User: The target is a TetR/AcrR family transcriptional regulator from Alphaproteobacteria.

Target sequence: MSGRRSKTRQKILEAAAEISRESGPGNLSLEAVAARAGVSKGGLLYHFPSKTALLKAVVESFVISFDEELARRKEAKAGGADAMLAAYLELFVEDHDCRRPPPSGLLAALSQDPDFLAPVRKHNRALLDRMRQTASDPAMALVVYLAIQGMRGMNLLGLDVMSDEEFTEAVDKLKAIVGVA

Starting binder: MSDIAWEALILINKFERLEERMEENGEESEEDEELEELLIEEIETLIKMYDDYERRRRRRRRRR

Predicted starting complex, target first:
């Protein structure tokens, strides 16, 4: 892909994200996005033929944002033996604080068609591979990964039974295991 | 953000499946139109969740 085309698409996606943050997703119109991005409506439609296509692309950008944030936190912890695990744990704790009672489409997806989760499985497989390849102890990486995903999964399914105090104890133990001071 | 990424991956897959169904059926099914509308609402909810997350993350960065 030419760098010019990639830049135009990226400007449109950034504009859509900005409008979402400023005004809420109900104000996400193709006209508003085109104006914010500095492109014509025709130029926007070339990249995103509908509001639905644009929204899907904005959603895709959230996956990219997660990967970038994890990489950034890992870089900030360079010099530690388990920087990747420490970064993931740190992000998990922040996510938990930010989304205490999250609604989730995961249960709905399982009841409709478990294959809706295939991309989640693929993403998680890749994440676990990276953790095992970079960890001081790959088996420790498995345990930490399972604990975090278990807590996330139970919370998303509405099945978490831990008190706030028990959650803190579990996190403190995970920090000790990973060597986070 | 990790929860947001999971939700995003599921929604993208649901949309791709619906788009494939609509191409096969010619986009006239009332059921498909209702499903699309529901998925758009889920996307709009997810965008709001990400905005809330970003606001909370920025407050933490301000504190240092």
């Amino acid at each position: 892909m030419s760098g010019r085309r990639s830049k135009t698409r990226q400007k449109i996606l950034e504009a859509a994200a900005e409008i979402s943050r400023e005004s809420g997703p109900g104000n996400l119109s193709l006209e508003a996005v085109a104006a914010r991005a500095g492109v014509s409506k025709g130029g926007l439609l070339y990249h995103f033929p509908s509001k639905t296509a644009l929204l899907k692309a904005v959603v895709e950008s959230f996956v990219i944002s997660f990967d970038e944030e994890l990489a950034r936190r890992k870089e900030a912890k360079a010099g530690g033996a388990d920087a990747m695990l420490a970064a993931y744990l740190e992000l998990f704790v922040e996510d938990h604080d930010c989304r205490r009672p999250p609604p989730s489409g995961l249960l709905a997806a399982l009841s409709q068609d478990p294959d809706f989760l295939a991309p989640v499985r693929k993403h998680n497989r890749a994440l676990l591979d990276r953790m095992r390849q970079t960890a001081s102890d790959p088996a420790m990486a498995l345990v930490v990964y399972l604990a975090i995903q278990g807590m996330r999964g139970m919370n998303l399914l509405g099945l978490d039974v831990m008190s706030d105090e028990e959650f803190t104890e579990a996190v403190d133990k995970l920090k000790a295991i990973v060597g986070v001071a | 953000m990790s929860d947001i990424a999971w939700e995003a991956l599921i929604l993208i897959n649901k949309f791709e499946r619906l788009e494939e169904r609509m191409e096969e059926n010619g986009e006239e099914s009332e059921e498909d139109e209702e499903l699309e509308e529901l998925l758009i609402e889920e996307i709009e909810t997810l965008i709001k969740m990400y905005d809330d997350y970003e606001r909370r993350r920025r407050r933490r960065r301000r504190r240092r």

Every structure and binding outcome here is computed, and none is measured.

In the first step, binder D51 rests against target R21. What is the predicted net effect of D51→L?

Advisor: A net loss in predicted binding. Leucine reaches target A17 and F62 as well as R21, but the pose shifts and binder S2 loses hydrogen bonds to target D95 and R152, which may outweigh the extra packing. The starting design remains the reference.

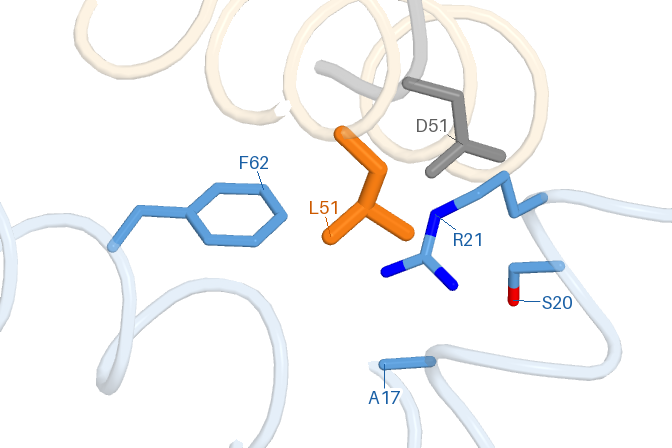
D51→L near target A17, S20, R21 and F62, with the old side chain gray, the new one orange and target residues blue. These views use one predicted model apiece and draw its polar contacts as dashes; some don't hold up in repeat predictions, and the text doesn't count them.

User: True or false: replacing that same aspartate beside target R21 through D51→W would boost predicted affinity.

Advisor: True, predicted affinity goes up. Tryptophan lies against target A17, S20 and R21 and hydrogen-bonds to S20. Its broad ring plausibly covers this patch better than aspartate does. This variant becomes the reference.

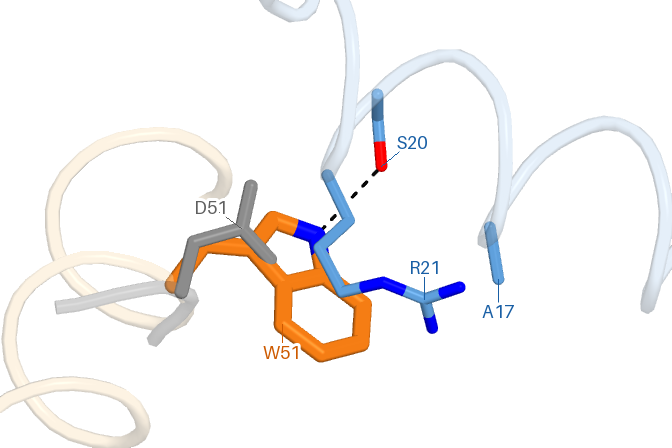
D51→W with target A17, S20 and R21.

User: Binder F15 contacts target T52 and K56. How does predicted affinity change with F15→L?

Advisor: Predicted affinity rises. Leucine keeps only T52, but the pose shifts, bringing binder A8 onto target V59 and binder E7 onto target L106. The smaller side chain may let the helix settle more comfortably. F15→L joins the reference.

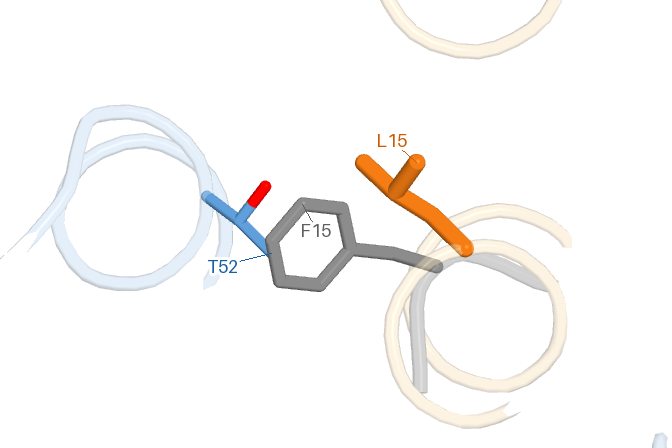
F15→L beside target T52, with the old binder laid onto the new pose.

User: Binder W51 now touches target A17, R21 and F62. Is the W51→L variant expected to bind less or more avidly than the reference?

Advisor: About equally avidly, by prediction. Leucine touches the same three residues. It fared worse than aspartate in the starting design, so its value seems to depend on the surrounding pose. The reference keeps W51.

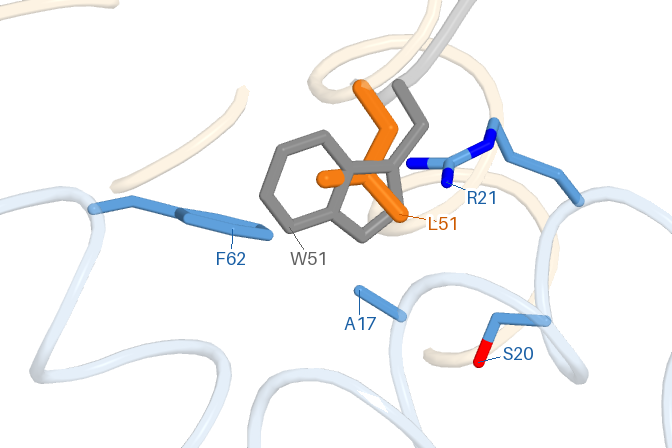
W51→L with target A17, S20, R21 and F62.

User: Binder I43 sits against target L55. Is the I43→F variant a stronger predicted binder?

Advisor: No, it is predicted to be much weaker. Phenylalanine adds target V59, but the salt bridge from binder E44 to target K51 disappears, as does the hydrogen bond from binder N13 to the target D115 backbone. The ring is probably too bulky here.

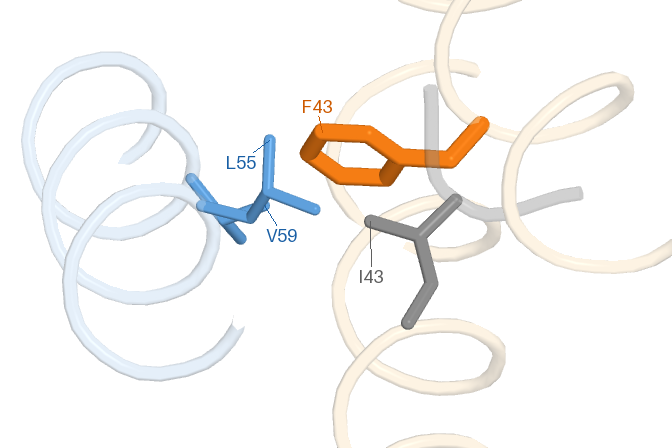
I43→F with target L55 and V59.

User: Binder Y50 leans on target F62 and hydrogen-bonds to target S65. What does Y50→F do to modelled binding overall?

Advisor: Modelled binding weakens. Phenylalanine touches both residues but has no hydroxyl for the hydrogen bond. That may contribute, although binder I12 and N13 also lose contacts. Y50 stays.

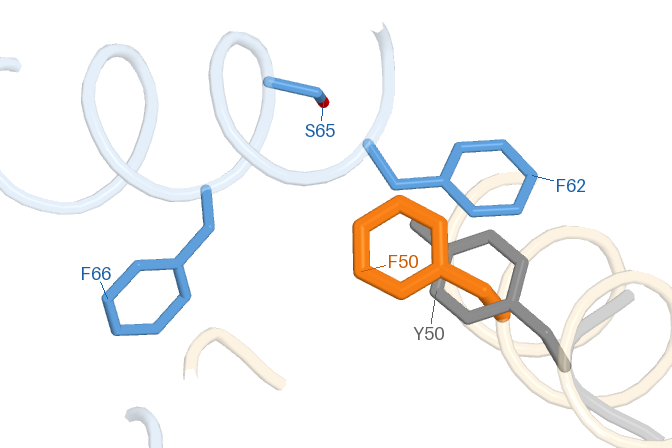
Y50→F with target F62, S65 and F66.

User: Binder L9 touches target V59 and P119, while binder R61 forms a salt bridge with target E69 near the positive R72 and R73. True or false: L9→M with R61→W would raise predicted affinity.

Advisor: False; predicted affinity stays about level. Methionine keeps V59 and trades P119 for target E60, while tryptophan rests on R73. Losing the salt bridge may be offset by relieving charge repulsion, but the two effects are not separated from that of L9→M. Neither substitution is kept.

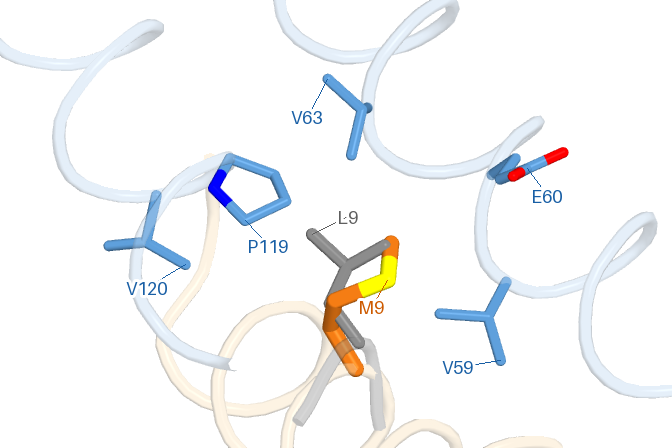
L9→M with target V59, E60, V63, P119 and V120.

User: Binder I12 nestles against target L55, K56 and V59. Describe the change in predicted affinity with I12→Y.

Advisor: Predicted affinity falls sharply. The variant cannot be placed reliably on the target, so its contacts are unknown. A large ring with a polar tip may simply not fit where isoleucine does.

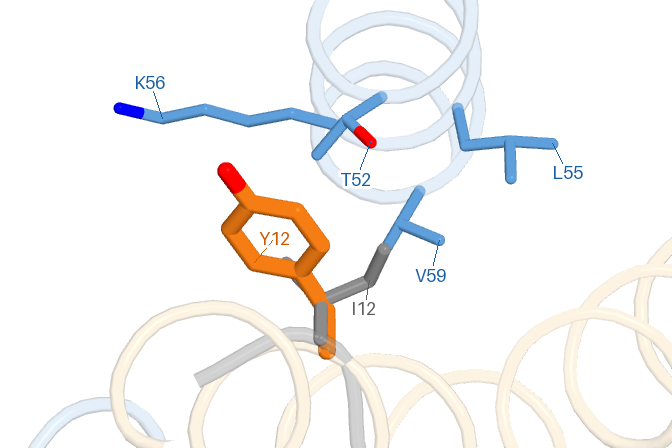
I12→Y with target T52, L55, K56 and V59.

User: Binder I47 meets target V58, V59 and F62. Should the I47→F variant bind less or more avidly?

Advisor: Far less avidly, in the prediction. Phenylalanine keeps all three and adds target S20 and L55, so the contacts alone do not explain the drop. Crowding is a possibility, since touching more residues need not mean fitting better. I47 stays.

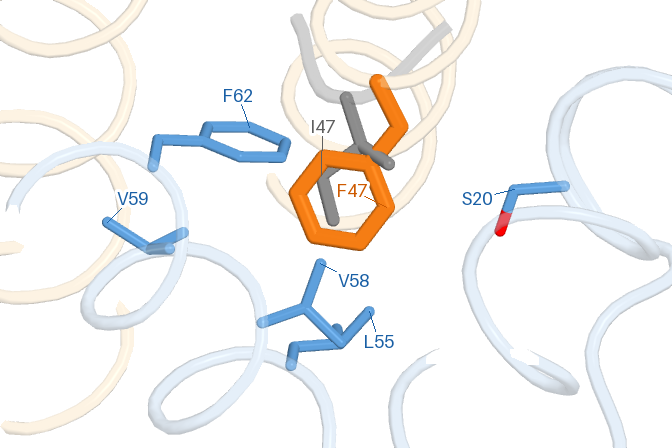
I47→F with target S20, L55, V58, V59 and F62.

User: Binder W6 touches target V120 and L156, and binder K14 touches target F116. Do W6→R and K14→R together make a stronger predicted binder?

Advisor: Yes, stronger by prediction. R6 keeps V120, although it lies near the like charge of target R152. R14 keeps F116, adds target A109 and hydrogen-bonds to target Q112. Arginine's longer reach at 14 could help, but neither substitution is tested alone. Both enter the reference.

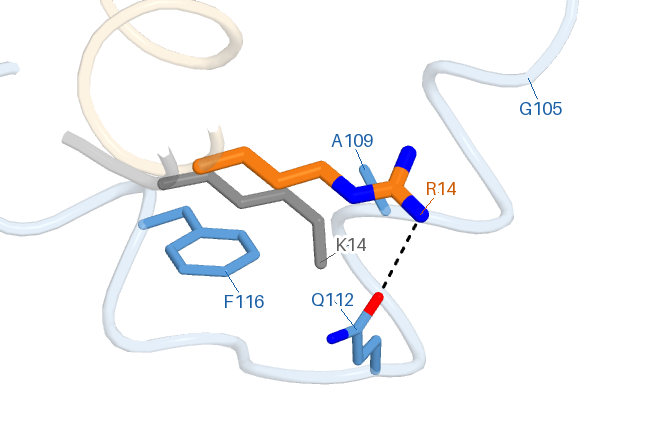
K14→R with target G105, A109, Q112 and F116.

User: Binder I10 contacts target L106, L110 and L117, and binder R61 still pairs with target E69 near R72. What is the expected net effect of I10→W with R61→W?

Advisor: A net loss in expected binding. The pose shifts, W10 lies on target F116, V120 and H123 instead, and W61 touches R72. Leaving the leucine cluster is a plausible cause, though the pairing leaves that unproven. Neither is kept.

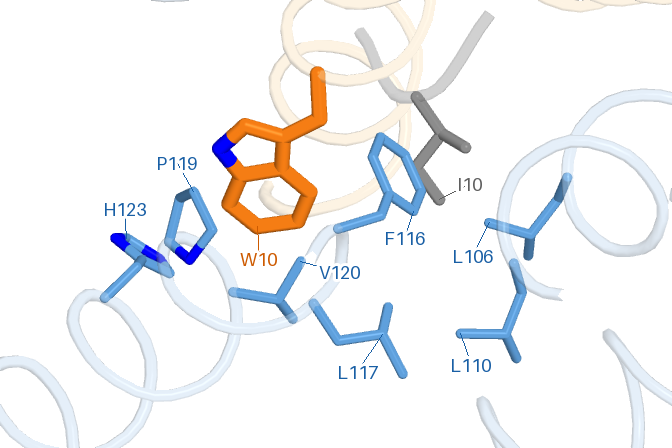
I10→W with target L106, L110, F116, L117, P119, V120 and H123.

User: Binder E7 lies along target P102, P103 and L106. True or false: E7→I would improve predicted affinity.

Advisor: False; predicted affinity drops steeply. Isoleucine touches only target L156, and binder I10 and L11 both lose L106. Glutamate's flexible stem may follow this loop in a way that a branched side chain cannot. E7 stays.

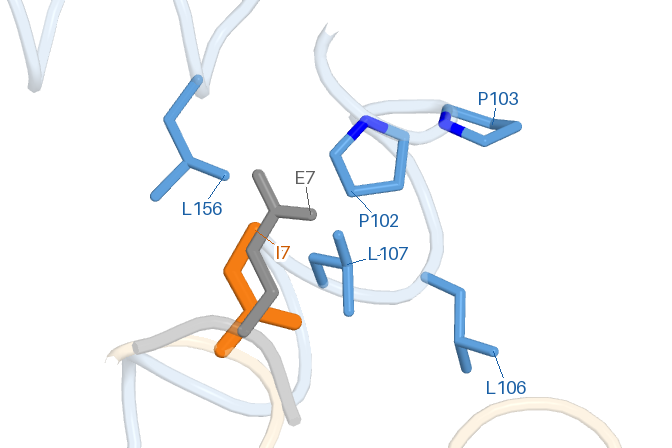
E7→I with target P102, P103, L106, L107 and L156.

User: How does predicted affinity respond to R61→Y, which replaces the binder arginine bridging to target E69 near R72?

Advisor: Predicted affinity holds roughly steady. Tyrosine gives up the salt bridge and rests on target R73. Attraction and repulsion may nearly cancel for arginine here, leaving little to lose. The reference is unchanged.

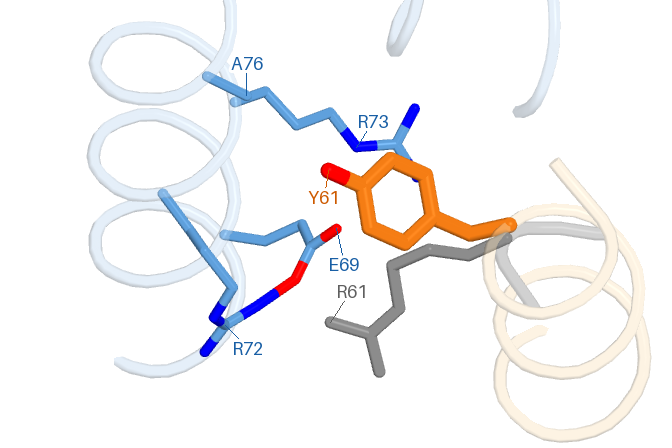
R61→Y with target E69, R72, R73 and A76.

User: Binder L15 touches target T52, and binder Y50 now contacts just target F62. With L15→Q and Y50→I, is modelled binding less or more avid?

Advisor: Less avid, as modelled. Glutamine only grazes T52, while isoleucine keeps F62. The pose shifts, and binder M1 leaves target V63, V120 and H123. Added polarity at 15 or the missing ring at 50 could be responsible. Neither is kept.

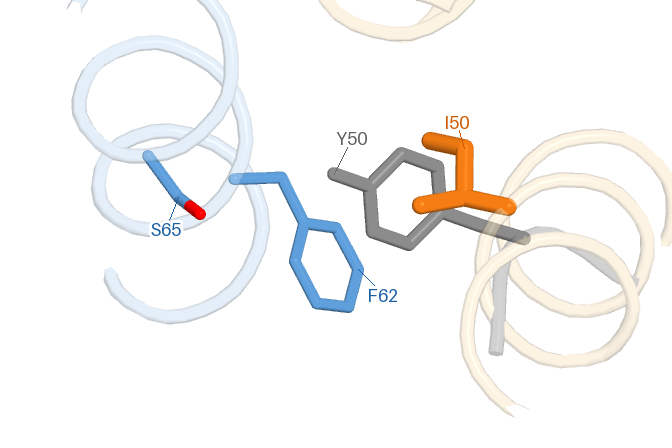
Y50→I with target F62 and S65.

User: Binder D3 forms a salt bridge with target R152 and a backbone hydrogen bond to target D95, whose negative charge it shares. Is the D3→Q variant predicted to bind more strongly?

Advisor: No, the two are predicted to be about equivalent. Glutamine retains the backbone bond and lies against R152. Removing the charge ends both an attraction and a repulsion, which may balance. D3 stays.

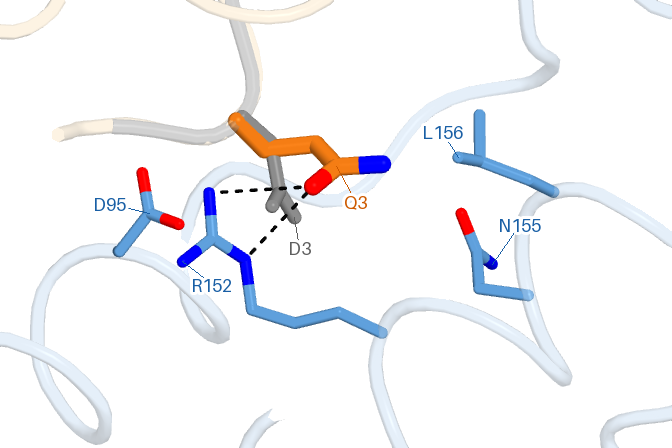
D3→Q with target D95, R152, N155 and L156.

User: Binder R64 has no lasting contact with the target. What is the predicted net effect of R64→L?

Advisor: Essentially no effect on predicted binding. Leucine makes no stable contact either, probably because this terminal position lies outside the interface. The reference stands.

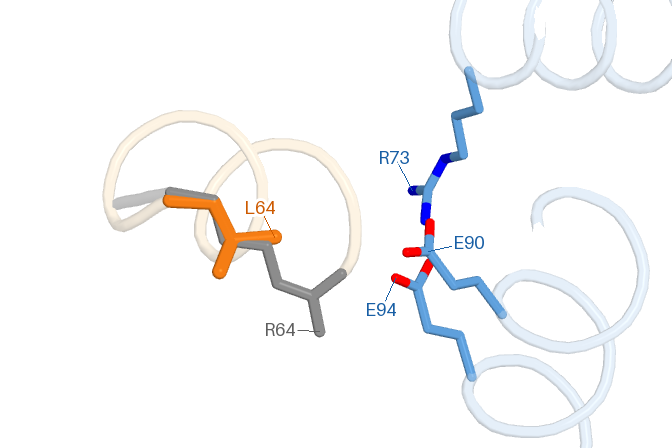
R64→L with target R73, E90 and E94.

User: Which design is best overall, and what does this target want from a binder?

Advisor: The best carries W6→R, K14→R, F15→L and D51→W. It is predicted to bind far better than the start, with a confidently modelled interface.

Final binder: MSDIAREALILINRLERLEERMEENGEESEEDEELEELLIEEIETLIKMYWDYERRRRRRRRRR

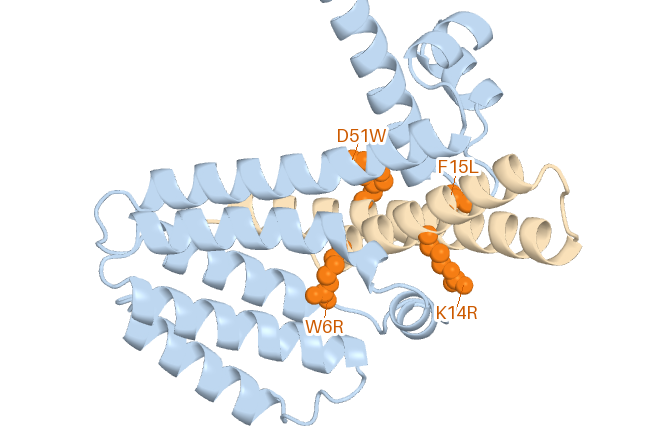
The final complex, with the target pale blue, the binder pale orange and side chains that differ from the start as orange spheres.

The predictions favor compact aliphatic side chains at binder 12, 43 and 47, facing the target stretch from L55 to F62. An aromatic ring at any of them is heavily penalized. They also favor keeping binder E7 along target P102, P103 and L106, and, less certainly, binder I10 against the target's leucine cluster.

At binder 15, leucine is preferred to phenylalanine beside target T52. Tyrosine is favored at 50 against target F62. Tryptophan suits 51 by target A17 and R21, although leucine matches it in the later pose. Arginines at 6 and 14 are supported only as a pair, with R14 reaching target Q112 and F116. Binder 3, 61 and 64 tolerate the substitutions tried.

The predictions argue against adding bulk to the central contacts or replacing E7 with isoleucine, and they suggest judging each substitution by what it does to the whole pose.